Researcher: The target is the pilus assembly protein PilZ from Ferrimonas.

Target sequence: MTTSLTHHYASLTELRLAYMAFLKGGGLFVPSEQPNRLGDRVELKVTLPGDAEPQRIIGPVVWLNPQADNQRPMGVGVAFAEGDQALRSRIERLLADTLGSGQLTWTL

Starting minibinder: EKKIIKIFKGLSEKDVKYLEQFKKNLKYILKYVKPSNDDFIKQMEEEVKELEKRYKDYKSAVKYLKKVLKDFKKDYKELKKKKQ

In silico complex, binder last:
Amino acid sequence: MTTSLTHHYASLTELRLAYMAFLKGGGLFVPSEQPNRLGDRVELKVTLPGDAEPQRIIGPVVWLNPQADNQRPMGVGVAFAEGDQALRSRIERLLADTLGSGQLTWTL
Amino acid sequence: EKKIIKIFKGLSEKDVKYLEQFKKNLKYILKYVKPSNDDFIKQMEEEVKELEKRYKDYKSAVKYLKKVLKDFKKDYKELKKKKQ
Repeated sequence: MTTSLTHHYASLTELRLAYMAFLKGGGLFVPSEQPNRLGDRVELKVTLPGDAEPQRIIGPVVWLNPQADNQRPMGVGVAFAEGDQALRSRIERLLADTLGSGQLTWTL
Repeated sequence: EKKIIKIFKGLSEKDVKYLEQFKKNLKYILKYVKPSNDDFIKQMEEEVKELEKRYKDYKSAVKYLKKVLKDFKKDYKELKKKKQ
């Protein structure tokens, strides 16, 4: 069974909140009410702010938020693979002014 | 096996589930995190500080969070040694 998640990051602020910079290869958090477990392989179809076309990645779930609260949505964090490093680099360029700011995100 | 609910007397099942999952998340990401990153440890300390503030009226939850952070730092330090 293959889980597929779709999300549009509407702003650079949302992308910053979703980006998992602490991971060696990077990763993205996707708001989702679908039940998943750590280690599941999932397909992400995500659209970056300002883009018309989604990017597709497949990777493992490495973080679960089991319920939404005032600061963080329910969802999953997915690690990027070796083949996704162009996407990772583009996200880091988009976020260059805010990476390392010390602000908390939807994960850490 | 003992239920974690006994340790978190007074917390809702949703809060207990969240705290259990937070620990699981930290243990799971060890193989995916950047090596030798003091900024990452600082981020982790700030996250735990925010959680301790959220659960300040539940001393067992605060104690749990402090232990989760301590154990994570120990595991992360050992991971750094293996990379040398």

Modeller: Every structure and every shift in binding here is computed, not measured.

Researcher: Would swapping the starting design for Y18F/Q43E/R54A improve our hit?

Modeller: No, it is predicted to be a large setback. On the binder's helix 2, position 18 stops packing against target P66. On helix 3, Q43's hydrogen bond to the target's L108 backbone and R54's salt bridge to target D69 both disappear. Binder Y28 gains a hydrogen bond to the target's G39 backbone, but that apparently cannot offset the losses.

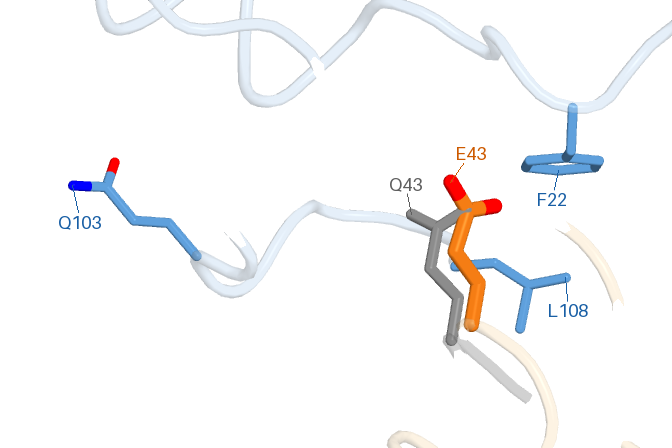
Q43E near target F22, Q103 and L108, with the old side chain gray, the new one orange and target residues blue. Here and below, any dashes link polar atoms that lie close in one sampled model; the text follows the consensus of the predictions, so the two can differ.

Researcher: Is the D15Y mutant a stronger binder?

Modeller: No, it is predicted to be much weaker. D15, on helix 2, only grazes target Q67, and tyrosine finds no lasting partner. The contacts don't explain so large a drop.

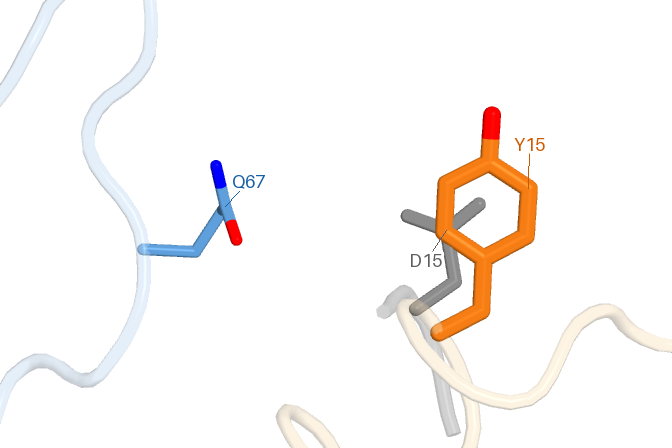
D15Y beside target Q67.

Researcher: Which way does K14P/Y32K/E50M shift affinity?

Modeller: Neither way; predicted affinity is about unchanged. On helix 2, proline loosens contact with target Q67. K32 keeps the backbone hydrogen bond to target K24 and the contact with V62, but loses the ring's packing on P60 and A79. On helix 3, methionine settles against target L104, so gains and losses may cancel. The starting design remains the parent sequence.

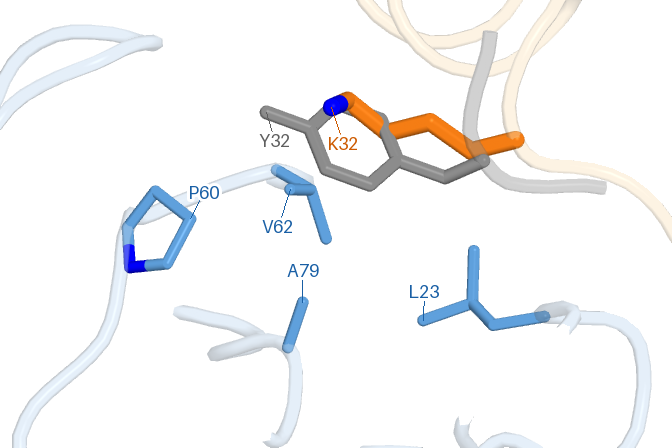
Y32K with target L23, P60, V62 and A79.

Researcher: What happens to binding when the binder carries K24Q/E46R/E47N?

Modeller: It probably improves, and this mutant becomes the parent sequence. Binder position 24 skims target L38 either way. On helix 3, R46 reaches target G102 and hydrogen-bonds to its backbone. N47 trades a salt bridge with target R72 for a hydrogen bond and adds another to the L108 backbone. L108 ends the target chain, so removing nearby acids may ease repulsion from its terminal carboxylate, though no single change can take the credit.

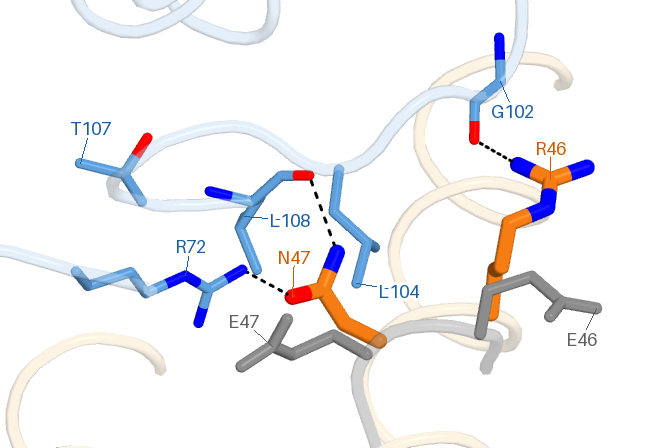
E47N and E46R with target R72, G102, L104, T107 and L108.

Researcher: Would you expect F22D/Y28K/E50A to destabilise the complex?

Modeller: Yes, severely, according to the prediction. Binder F22, on helix 2, gives up packing on target W63, and the aspartate pairs with target R72 instead. K28 still touches target L38 and V62 but loses the hydrogen bond to G39, while A50 contacts L108 instead of L104. Binder Q43 also loses its hydrogen bonds to the target backbone. Charged groups probably suit this hydrophobic surface less well than rings.

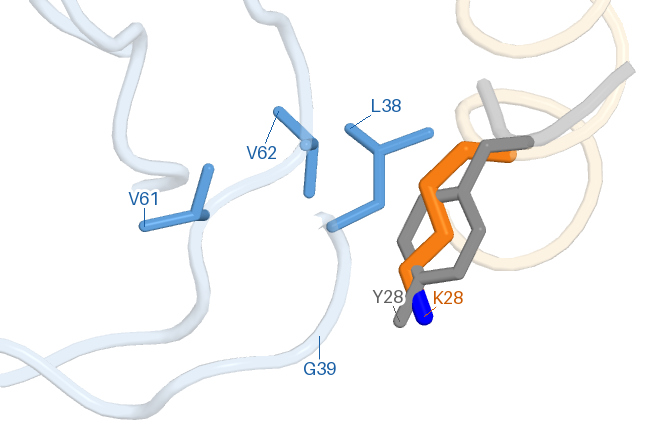
Y28K with target L38, G39, V61 and V62.

Researcher: Would I29R be an improvement on the parent sequence?

Modeller: No, the model indicates a major setback. I29, on helix 2, nestles among target F22, L23, V62 and W63. Arginine loses V62 and stretches to L108, probably paying heavily for placing a charge among nonpolar side chains.

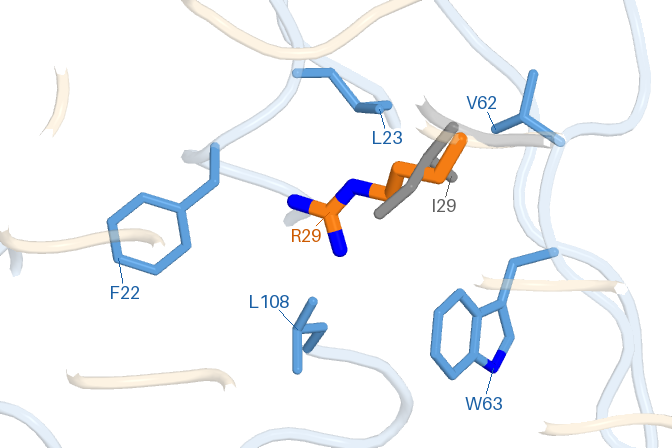
I29R with target F22, L23, V62, W63 and L108.

Researcher: Does Y28F bind more strongly?

Modeller: No, it is predicted to bind about as well, so the parent sequence stays. Removing the hydroxyl removes the hydrogen bond to the target's G39 backbone, but the ring still lies against L38, G39 and V62. That packing seems to matter more than the bond.

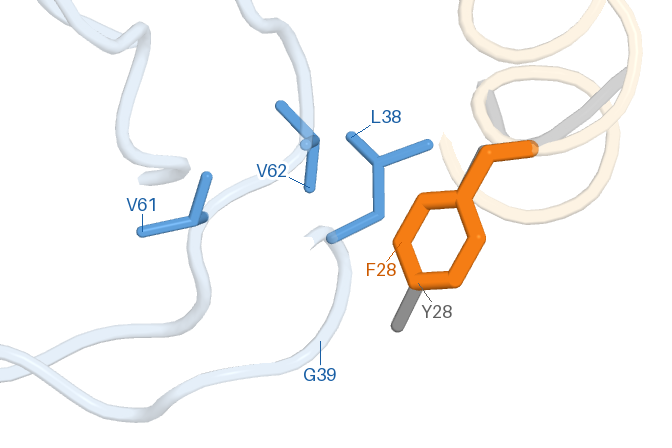
Y28F with target L38, G39, V61 and V62.

Researcher: In which direction does N25Y/I29F/N47I move affinity?

Modeller: Downward; affinity likely drops sharply. In the parent sequence, N25 on helix 2 touches target W63 and hydrogen-bonds to the L64 backbone, I29 fills the neighbouring hydrophobic patch, and N47 bonds to target R72 and L108. The mutant has no reliable modelled placement, so its contacts are unknown. Crowding by two new rings and loss of both amides are plausible causes.

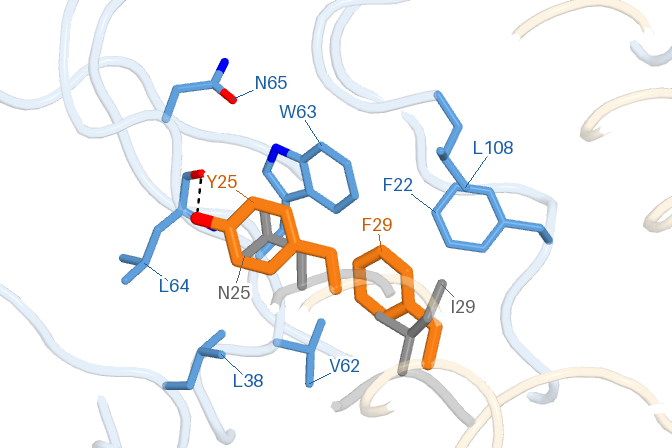
I29F and N25Y with target F22, L38, V62, W63, L64, N65 and L108.

Researcher: How does binding respond to Q24A/Q43F/N47E?

Modeller: It probably deteriorates. Binder position 24 remains marginal. Phenylalanine at 43 still touches target G102 but cannot make glutamine's hydrogen bonds to the Q103 and L108 backbone. E47 restores the salt bridge with target R72 while losing its own bond to L108. This suggests the target's tail prefers amides, which can donate hydrogen bonds.

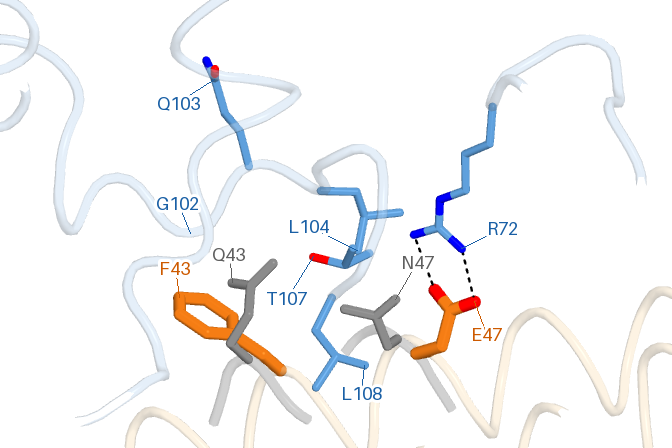
N47E and Q43F with target R72, G102, Q103, L104, T107 and L108.

Researcher: Should V33T destabilise the complex?

Modeller: Yes, the complex is likely destabilised. V33, in the loop after helix 2, lightly touches target F22, L23 and K24. Threonine is similar in shape but polar, and loses L23, while binder Q43 loses contact with target G102 and its hydrogen bond to Q103. Such faint local contacts explain the drop only partly.

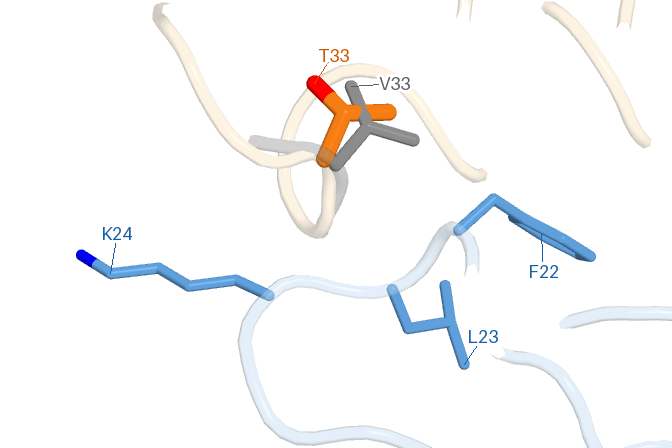
V33T beside target F22, L23 and K24.

Researcher: Would switching to K14L/V33Y/E50Q improve our hit?

Modeller: No, it is a predicted setback. L14 still rests on target Q67, but the backbone hydrogen bond there is gone. Y33 gains no firmer hold than valine despite its size, and Q50 keeps the contact with target L104. Binder Y28 also loses its bond to target G39, and K34 its packing on target K24. No one change stands out as the cause.

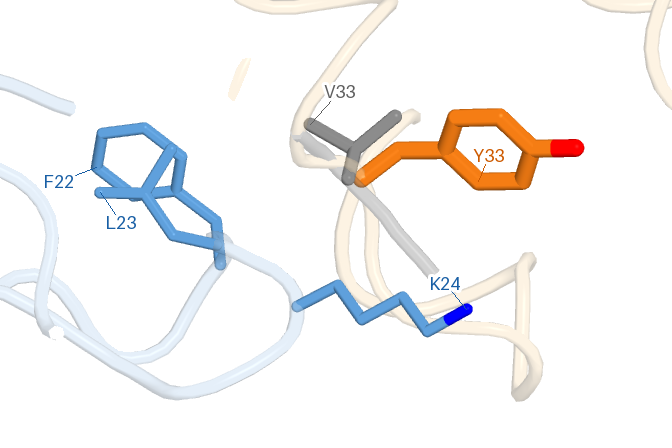
V33Y beside target F22, L23 and K24.

Researcher: Is M44V a stronger binder?

Modeller: Yes, it is predicted to be stronger, and it becomes the parent sequence. M44, on helix 3, packs against target L108, which the shorter valine hardly reaches. However, binder L26 now meets L108 and V33 packs on target F22, although R46 loses its hydrogen bond to target G102. The smaller side chain may let its neighbours settle closer to the target.

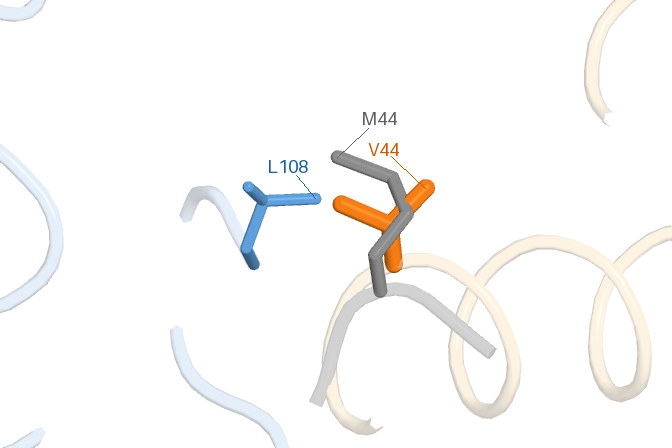
M44V beside target L108.

Researcher: Where does P35L take affinity?

Modeller: Predicted affinity stays about level, so proline is kept. Neither residue at this loop position makes lasting contact with the target. Next door, binder K34 gains hydrogen bonds to the backbone of target A21 and F22, while I29, V33 and E50 each lose some packing, apparently an even trade.

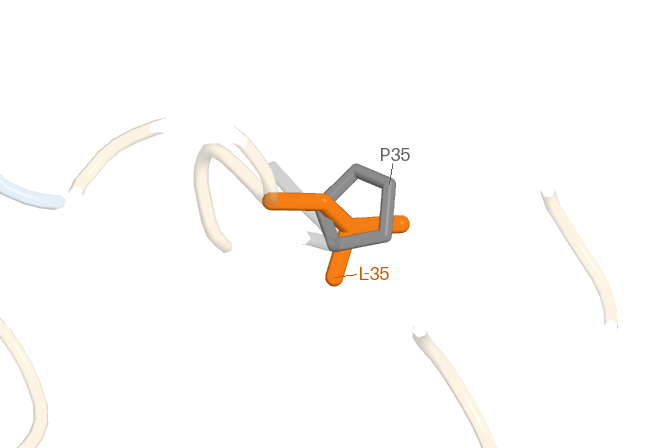
P35L, with no target residue close enough to be drawn.

Researcher: What happens to binding with Y28F, now alongside V44?

Modeller: It probably stays level. In this parent sequence, Y28 already lacks the hydrogen bond to target G39, and either ring covers L38, G39 and V62. The hydroxyl looks dispensable, but with nothing gained, tyrosine stays.

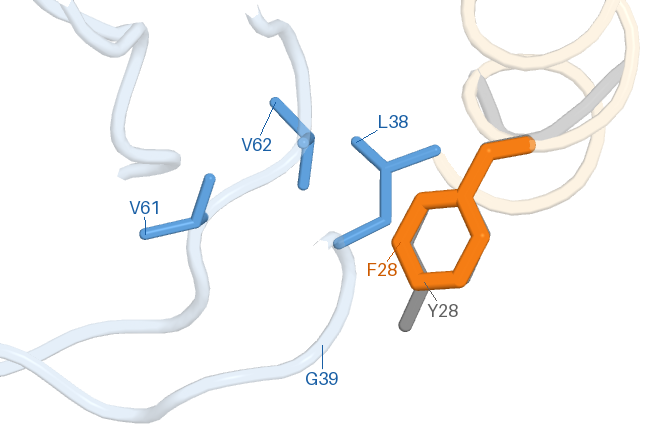
Y28F with target L38, G39, V61 and V62.

Researcher: Would you expect Y28F/V33P/N37P to destabilise the complex?

Modeller: Yes, it likely does. F28 keeps its packing, but P33 loses valine's contact with target F22, and P37, like the asparagine, has no steady partner. Binder I29 also slips off target V62, and F40 off L108. Since Y28F alone is neutral, the prolines are the likelier cause, perhaps by constraining the loop between helices 2 and 3.

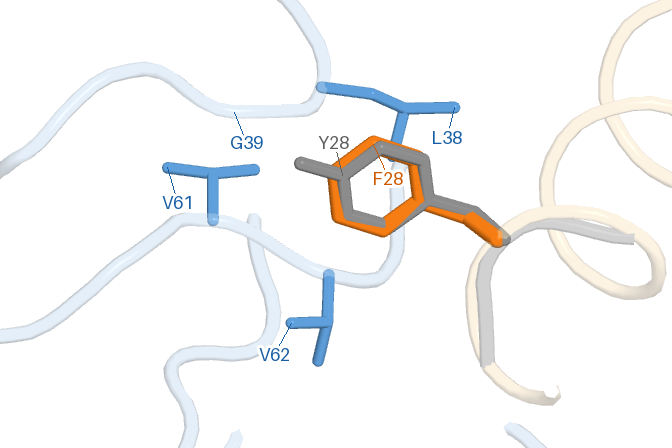
Y28F with target L38, G39, V61 and V62.

Researcher: Would replacing the parent sequence with N25L improve our hit?

Modeller: No, the predicted setback is large. Leucine touches target L38, W63 and L64 but cannot make asparagine's hydrogen bond to the L64 backbone. Binder F22 and L26 also lose their packing on W63. The small amide probably holds helix 2 in register, a job that extra hydrophobic contact does not replace.

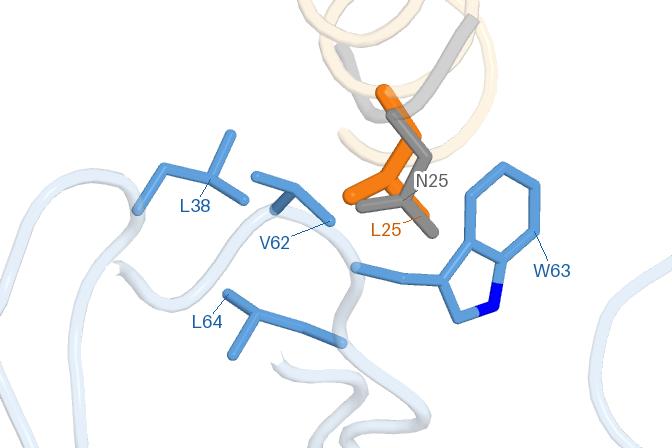
N25L with target L38, V62, W63 and L64.

Researcher: Which design is best overall?

Modeller: The one carrying K24Q/M44V/E46R/E47N. Its modelled interface is confident, and it is predicted to bind far better than the starting design.

Final sequence: EKKIIKIFKGLSEKDVKYLEQFKQNLKYILKYVKPSNDDFIKQVERNVKELEKRYKDYKSAVKYLKKVLKDFKKDYKELKKKKQ

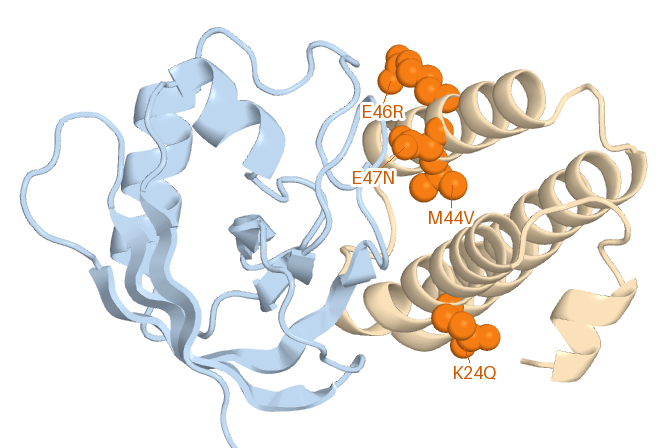
The final complex, with the target pale blue, the binder pale orange and side chains that differ from the start as orange spheres.

Researcher: What does this target want from a binder?

Modeller: The predictions favor a nonpolar face on helix 2, with binder F22, L26 and I29 around target W63 and either tyrosine or phenylalanine at 28 against target L38 and V62. Within that face, they favor asparagine at 25 to bond with the target's L64 backbone.

On helix 3, they favor a compact valine at 44 and amides at 43 and 47 to engage the target's tail. R46 near target G102 and R54 paired with D69 fit too, although the evidence for 43, 46, 47 and 54 comes only from combined changes.

They disfavor charge in the hydrophobic patch, especially at 29, larger side chains at 25, tyrosine at 15, and every replacement tried for the loop's V33.